# Antibody variants against zebrafish laminin subunit gamma-1

The target is laminin subunit gamma-1 (lamc1) from Danio rerio: RDDEGWKGKQRDDSSVPVQWSPSSGEISLISEDYFPIYFVAPDKFLHNQLLSYGQNLTLNFRIQRHDARLSAEDVVLEGSGLRVAVPLIAQGNSYPGEETQTFVFRLHDTTDYPWRPTIKHADFQKLLYNLTSIMIRGTYSAQSAGYLDNVSLVTARRGPGTPARWVEK

The starting antibody Fv, numbered sequentially along each chain, is: VH: QVQLQESGPGLVKPSETLSLTCTVSGFSLTEYFVYWIRQPPGKGLEWIGMIYHSGSTNYNPSLKSRVTISKDTSKNQVSLKLSSVTAADTAVYYCARLEPYWGYFDYWGQGTTVTVSS VL: DIVMTQSPDSLAVSLGERATINCKSSQSVSDEVAWYQQKPGQPPKLLINEASTRFTGVPDRFSGSGYGTDFTLTISSLQAEDVAVYYCQQYYKRPHTFGQGTKLEIK

The predicted pose of the binder on its target:
């Protein structure tokens, strides 16, 4: 139907329009300069997401140009006054290109799934308990665009001993 | 080879407009951004601003009301105007090339000294 | 604005010895810090970007490290030509701000 409440922001909190493509179902951000612009997730991905601890954040993403410059902070989570980030290629993800790729980020604080800064298990859980922001960097070069689709935040079933299941959002 | 060179009057009277030009060679203003940066005597560096390919600008908020940056791509020139100058605007003014992906300055001009004095 | 604070303001180091210059940001800037060398009467020259990546032509004795708020420039064996003022700069948020500078001298 539309951008589904996704917003575009720069690091200084200035707003940038998110574009919507009805034919592809993608949202996009368009850059004039090299300063990063982020897709900011709507409320359905936020607040108490503790059930996603140890589960995956997945997204489909492509860029207009194959010469992206990645950073340490391409995917950013904020919650409970805590903040962690990873490069887009973290956790074994491939370098982005002009063809849509699926990127997978495990919401876990072990050395196998490093987020920066390193925080304790309890703090990562606290972050997800009151998740206030998910930002996915959309622009990686000047005069270019990034295209986002199919963002999914997997949740586990409540309670110990209950098997985890996929929940697409 | 990449070169940037600043030019303009070295002396400007208070309340007047400082006007400088950066002439570039070895790269295209359609591919790279050029920033203005200044350095008061014996002090640190202060970013002034730049102009995008579209003609829109980004200025340091502390100077925004007095700054105008423009470009002439056919002459390989980027111009700076700073209005209503005071003694606090006395500085060496540099133009510098932005590394094309993010925010640091890989090549600098030699700088031009501007003194604001009656 | 993000404030970049360098320490010390000046430093004297013997030839062949290690020089260490620190830079702290008022908030996280990830690894988006550059270091510049400015000799008297000359413009700044880029030494390091991305906190630790040497720019083309910069001698191996210059190295950088850090992430978040704490950054370090190290000259492993000081040479006479390294006498200069050194600046850190963040390019994480606008305006791109510089540290106040550290003057490096031969002891």
């Amino acid at each position: 139907r539309d951008d589904e409440g996704w917003k575009g922001k720069q690091r200084d909190d200035s707003s940038v329009p998110v574009q919507w493509s009805p034919s592809s179902g993608e949202i996009s951000l368009i850059s004039e300069d090299y300063f990063p612009i982020y897709f900011v997730a709507p409320d359905k991905f936020l607040h108490n997401q503790l059930l996603s601890y140890g589960q995956n954040l997945t997204l489909n993403f492509r860029i207009q140009r194959h010469d992206a410059r990645l950073s340490a902070e391409d995917v950013v989570l904020e919650g409970s006054g805590l903040r962690v980030a990873v490069p887009l290629i973290a956790q074994g993800n491939s370098y982005p290109g002009e063809e849509t790729q699926t990127f997978v980020f495990r919401l876990h604080d072990t050395t196998d799934y490093p987020w920066r800064p390193t925080i304790k298990h309890a703090d990562f859980q606290k972050l997800l308990y009151n998740l206030t922001s998910i930002m996915i960097r959309g622009t990686y070069s000047a005069q270019s665009a990034g295209y986002l689709d199919n963002v999914s935040l997997v949740t586990a079933r409540r309670g110990p001993g209950t098997p985890a299941r996929w929940v697409e959002k | 080879q990449v070169q940037l060179q600043e030019s303009g009057p070295g002396l400007v009277k208070p309340s007047e407009t400082l006007s400088l030009t950066c002439t570039v060679s070895g790269f295209s203003l359609t591919e790279y951004f050029v920033y203005w940066i200044r350095q008061p005597p014996g002090k640190g560096l202060e970013w002034i601003g730049m102009i995008y390919h579209s003609g829109s600008t980004n200025y340091n908020p502390s100077l925004k009301s007095r700054v105008t940056i423009s470009k002439d791509t056919s002459k390989n020139q980027v111009s700076l105007k700073l209005s209503s100058v005071t003694a606090a605007d006395t500085a060496v003014y540099y133009c510098a090339r932005l590394e094309p992906y993010w925010g640091y300055f890989d090549y600098w001009g030699q700088g031009t000294t501007v003194t604001v004095s009656s | 604005d993000i404030v970049m604070t360098q320490s010390p303001d000046s430093l004297a180091v013997s030839l062949g010895e290690r020089a260490t210059i620190n830079c702290k940001s008022s908030q996280s800037v990830s690894d988006e810090v550059a270091w510049y060398q400015q000799k008297p009467g000359q413009p700044p020259k880029l030494l390091i970007n991305e906190a630790s990546t040497r720019f083309t032509g910069v001698p191996d004795r210059f190295s950088g490290s850090g992430y978040g708020t704490d950054f370090t420039l190290t000259i492993s064996s000081l040479q006479a030509e390294d006498v200069a003022v050194y600046y850190c700069q963040q390019y994480y948020k606008r305006p791109h701000t510089f540290g106040q500078g550290t003057k490096l001298e031969i002891k």

All structures and binding effects described here are computed predictions, not measurements.

## Round 1: heavy F33W

Computed against the starting design, heavy F33W comes out about flat for binding. Neither phenylalanine nor tryptophan at this CDR-H1 position gives a reliably placed complex, so there are no contacts to compare. The start remains the running best.

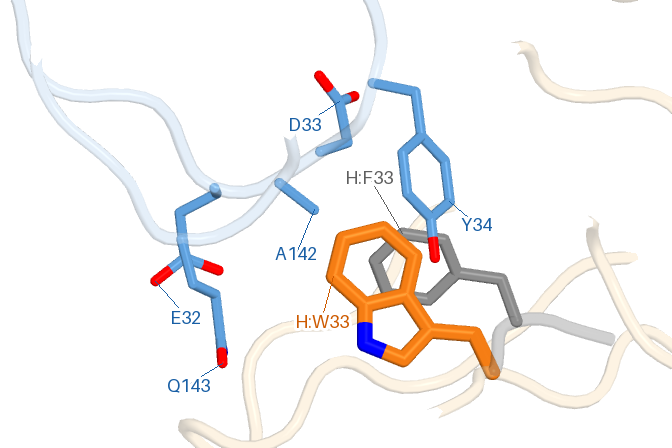
Heavy F33W near target Glu32, Asp33 and Tyr34, with the old side chain gray, the new one orange and target residues blue. Dashes in these pictures mark polar contacts in a single prediction; a bond that most other predictions lack is treated as absent in the text.

## Round 2: heavy W102L

The heavy W102L form is predicted to grip the target less tightly. The docking stays uncertain, so no particular contact explains the loss, though this CDR-H3 position may need an aromatic face that leucine lacks. Heavy Trp102 stays.

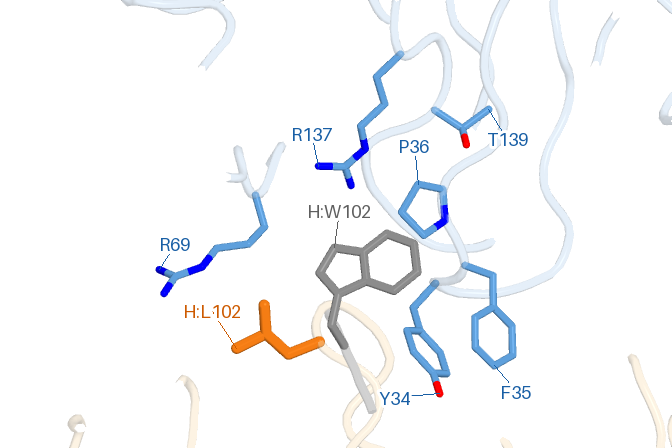
Heavy W102L with target Tyr34, Phe35, Arg69 and Arg137.

## Round 3: heavy F33Y

The binder is changed by heavy F33Y, and predicted binding improves. The complex now settles into a defined arrangement, in which heavy Tyr33 hydrogen-bonds to the backbone of target Glu32 and rests against target Asp33.

Tyrosine adds only a hydroxyl to phenylalanine, so that bond is the likely anchor. Tryptophan also has a donor, but presumably holds it in an unsuitable place. This variant becomes the running best.

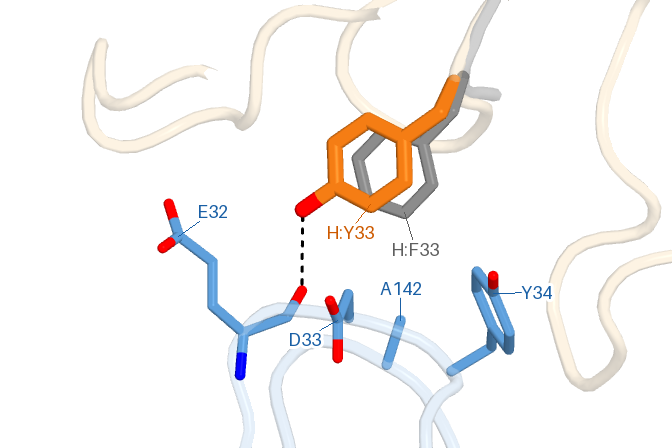
Heavy F33Y with target Glu32, Asp33, Tyr34 and Ala142.

## Round 4: heavy Y35Q / light H96M

Set against the running best, heavy Y35Q / light H96M computes as roughly neutral. Heavy Tyr35 has no stable contact, and glutamine there only grazes target Tyr34. In CDR-L3, light Met96 keeps the packing that histidine makes with target Tyr34 but loses the hydrogen bond.

Elsewhere, heavy Tyr33 shifts from target Asp33 to Ala142, and the heavy Ser54 backbone loses its bond to target Glu32. The contacts do not show why these losses cost so little. Neither swap is kept.

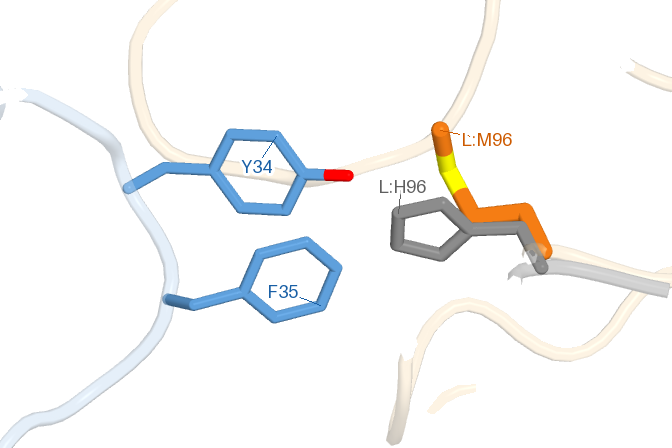
Light H96M with target Tyr34 and Phe35.

## Round 5: heavy W102Y / light E32Q

The heavy W102Y / light E32Q form is modelled to hold the target about as tightly as the running best. Heavy Trp102 spans target Arg69, Leu70 and Ser71, whereas the smaller tyrosine covers only the arginine. In CDR-L1, neutral light Gln32 gives up the glutamate's salt bridge to target Arg11, and heavy Glu99 also loses its bridge to target Arg69.

New hydrogen bonds may compensate, joining the backbones of heavy Pro100 and target Ala142, and light Tyr67 to target Glu73. The pair is not carried forward.

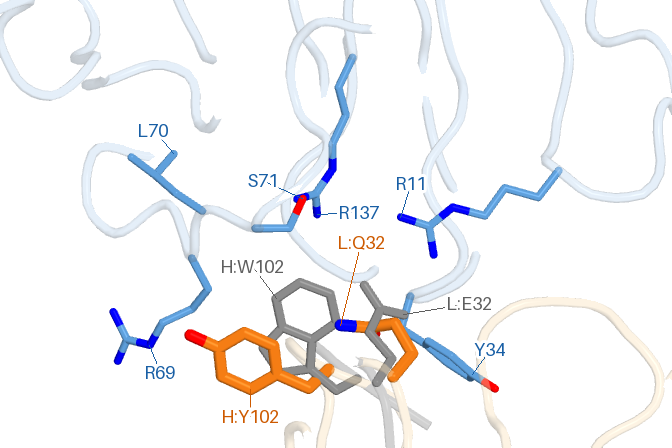
Heavy W102Y / light E32Q with target Arg11, Arg69, Leu70 and Ser71.

## Round 6: heavy Y35I / heavy Y52N

With heavy Y35I / heavy Y52N, what follows is weaker predicted binding. Heavy position 35 makes no lasting contact before or after. In CDR-H2, heavy Tyr52 lies across target Glu32 and Asp33 and hydrogen-bonds to the latter, while the shorter asparagine hardly reaches either.

Heavy Tyr33 and Ser54 also lose their bonds to target Glu32, although heavy Met50 and His53 pick up contacts. A loosened hold on this acidic loop is the plausible cause, but the two swaps cannot be separated. Both are dropped.

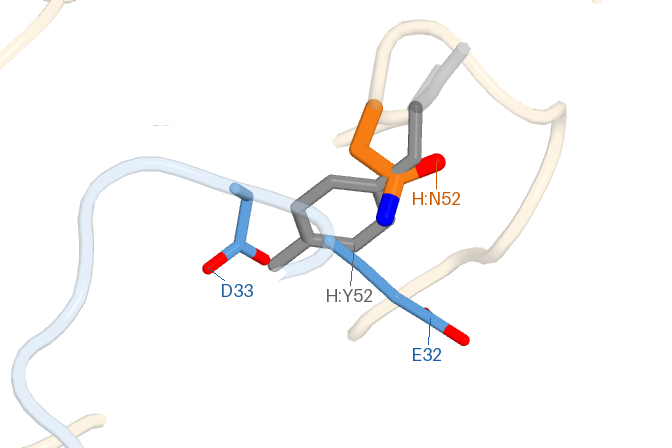
Heavy Y52N with target Glu32 and Asp33.

## Round 7: heavy Y35H / light E50D

Computed against the running best, heavy Y35H / light E50D is positive for binding. In CDR-L2, light Glu50 has no steady partner, but aspartate forms a salt bridge with target Arg69. The charge is unchanged, so the shorter side chain probably positions its carboxylate better.

Heavy His35, like the tyrosine, makes no stable contact, yet it could contribute indirectly, so the credit belongs to the pair. Both swaps enter the running best.

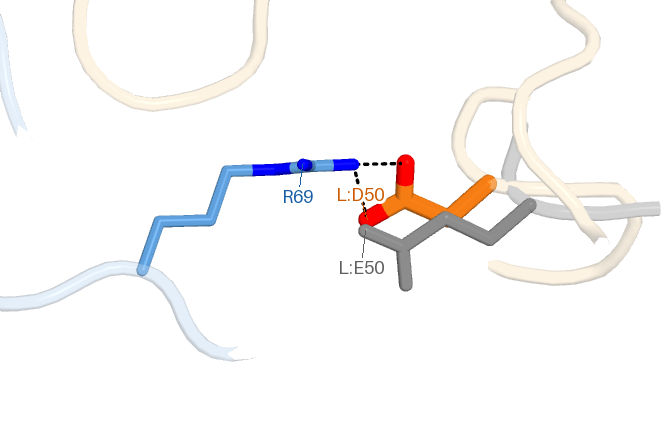
Light E50D with target Arg69.

## Round 8: light Y91W

The light Y91W form is expected to grip about as tightly as the running best. In CDR-L3, light Tyr91 only brushes target Tyr34 and Phe35, while the larger tryptophan presses against target Tyr34 and Arg69. Heavy Tyr101 also gains a hydrogen bond and packing with target Arg65. Why the added contact brings no clear benefit is not evident, and light Tyr91 stays.

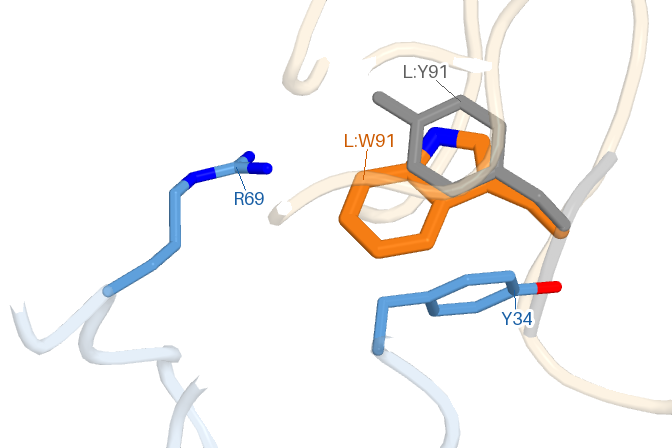
Light Y91W with target Tyr34 and Arg69.

## Round 9: heavy E99H

The binder is changed by heavy E99H, with essentially no net effect on predicted binding. In the running best, this CDR-H3 glutamate no longer has a steady target contact, perhaps because light Asp50 has taken over target Arg69. Histidine finds no partner either, which fits the flat result. The swap is set aside.

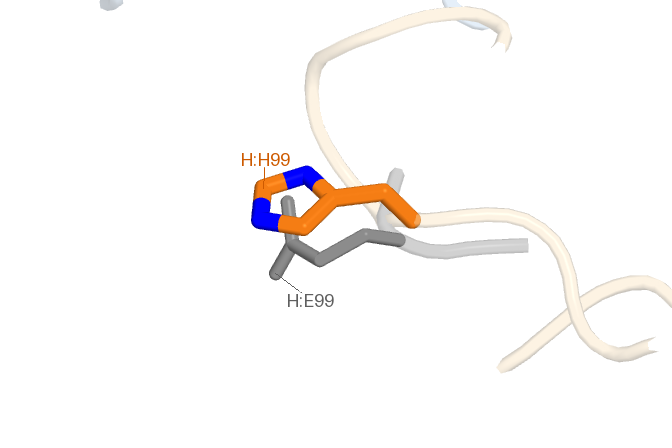
Heavy E99H, with no target residue near enough to be drawn.

## Round 10: light S30N

Light S30N computes as about level with the running best. In CDR-L1, light Ser30 sits against target Glu73, whereas asparagine makes only glancing contact with target Arg11 and Glu73.

Meanwhile, heavy Pro100 gains a backbone bond to target Tyr34, and heavy Tyr101 trades packing against target Asp67 and Arg69 for contacts with target Arg65 and Ala142. Gains and losses seem to cancel, and the serine is retained.

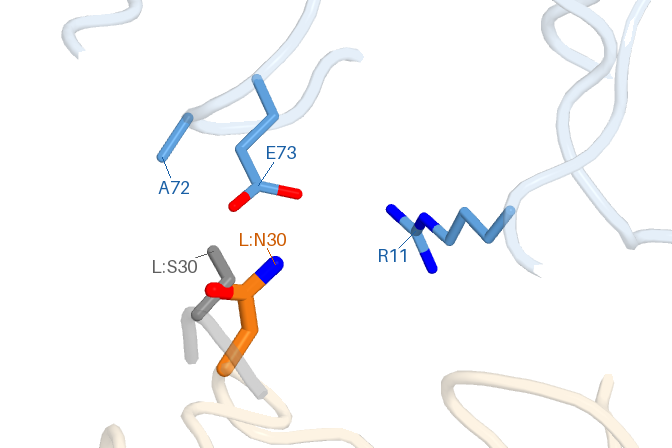
Light S30N with target Arg11, Ala72 and Glu73.

## Round 11: light Y92H

The light Y92H form is predicted to hold the target less tightly. In CDR-L3, light Tyr92 lies against both target Arg11 and Glu73 and hydrogen-bonds to the glutamate. Histidine keeps the backbone bond and packing with target Arg11, and even adds a bond there, but loses target Glu73.

Light Tyr67 picks up a bond to that glutamate, apparently without making up the difference. Tyrosine's longer reach seems to matter, and light Tyr92 stays.

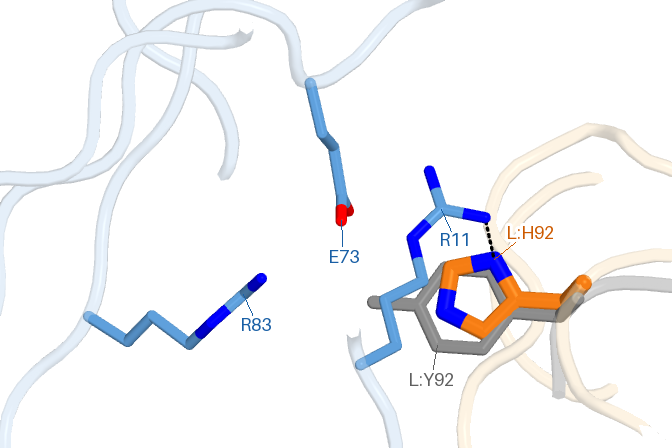
Light Y92H with target Arg11, Glu73 and Arg83.

## Round 12: heavy E99Y

The binder takes heavy E99Y, and what follows is a large gain in predicted binding. The direct change is modest: glutamate has no stable contact, and tyrosine just skims target Arg69. More happens elsewhere, as heavy Tyr33, His35 and Met50 all close against target Tyr34.

The large ring may brace the neighbouring side chains into a better pocket for that target tyrosine. Removing the negative charge is unlikely to be enough, since histidine did so without benefit. Heavy Tyr99 joins the running best.

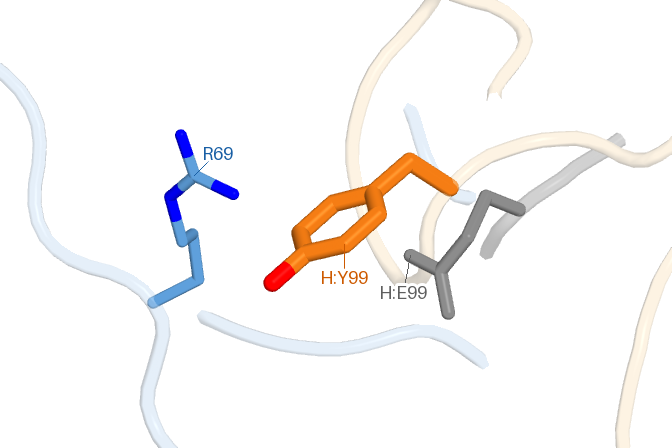
Heavy E99Y with target Arg69.

## Round 13: light D31V

Computed against the running best, light D31V is slightly negative for binding. Aspartate and valine at this CDR-L1 position both merely graze target Ala72. The small cost may be indirect: heavy Trp102 comes away from target Arg69 and Ser71, and heavy Tyr104 loses its bond to that arginine. New contacts from heavy Tyr33 and Tyr101 may soften the loss. The swap is not kept.

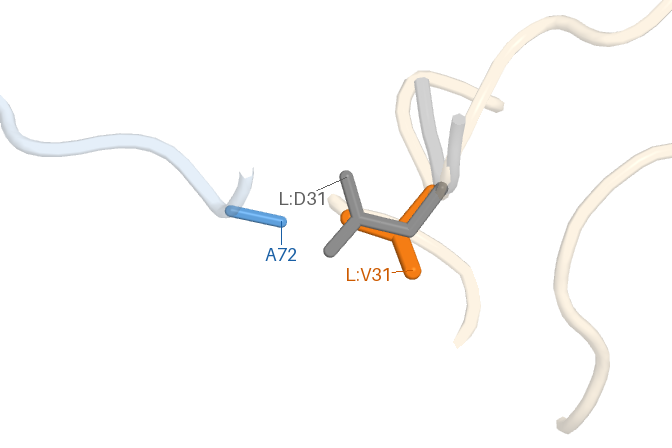
Light D31V with target Ala72.

## Round 14: light S30K

The light S30K form is predicted to grip far less tightly. Serine fits against target Glu73, but with lysine the complex no longer has a dependable arrangement.

A lysine beside a glutamate looks attractive, yet the long cation may be crowded, or repelled by target Arg11 and Arg83 nearby. That would fit the tolerance of small, neutral asparagine, though there are no contacts to confirm it. Light Ser30 stays.

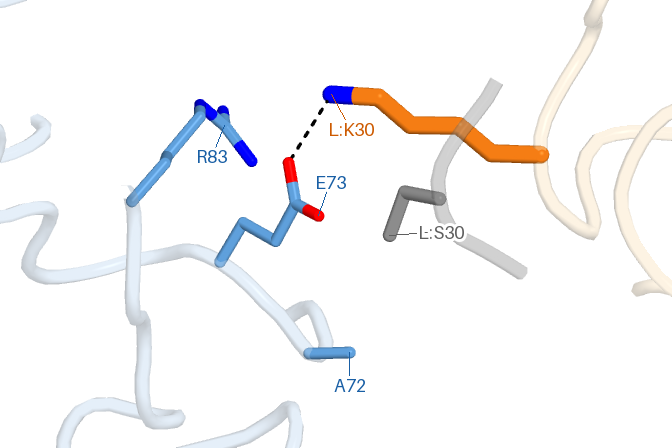
Light S30K with target Ala72, Glu73 and Arg83.

## The overall best: heavy F33Y/Y35H/E99Y with light E50D

The best design comes from round 12 and is predicted to bind far better than the start: VH: QVQLQESGPGLVKPSETLSLTCTVSGFSLTEYYVHWIRQPPGKGLEWIGMIYHSGSTNYNPSLKSRVTISKDTSKNQVSLKLSSVTAADTAVYYCARLYPYWGYFDYWGQGTTVTVSS VL: DIVMTQSPDSLAVSLGERATINCKSSQSVSDEVAWYQQKPGQPPKLLINDASTRFTGVPDRFSGSGYGTDFTLTISSLQAEDVAVYYCQQYYKRPHTFGQGTKLEIK

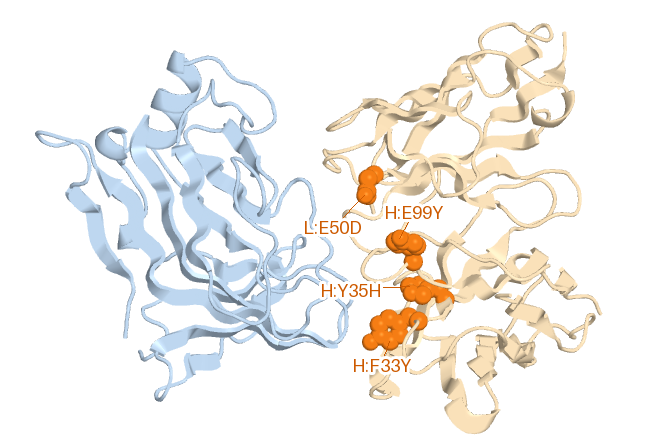
The whole final complex, with the target pale blue, the binder pale orange and the side chains that differ from the start as orange spheres.

## What this target wants from a binder

The predictions favor tyrosines at heavy 33 and 52, supported by heavy Ser54, to hydrogen-bond with the target's acidic Glu32–Asp33 loop, and light Arg94 to pair with target Asp33. They also favor enclosing target Tyr34 with heavy Tyr33, His35, Met50, Tyr52 and Leu98 and light His96. Tyrosine at heavy 99 appears to promote this indirectly.

The target's arginines are best met by acids and aromatic rings. Light Asp50 bridges to target Arg69 amid heavy Tyr101, Trp102 and Tyr104. Light Glu32 pairs with target Arg11, while light Tyr92 spans target Arg11, Glu73 and Arg83.

The predictions argue most strongly against lysine at light 30, where a small neutral side chain suits. They also disfavor leucine at heavy 102, histidine at light 92, heavy Ile35 combined with Asn52 and, mildly, valine at light 31. Extra bulk alone offers little, as tryptophan at heavy 33 or light 91 leaves predicted binding about the same.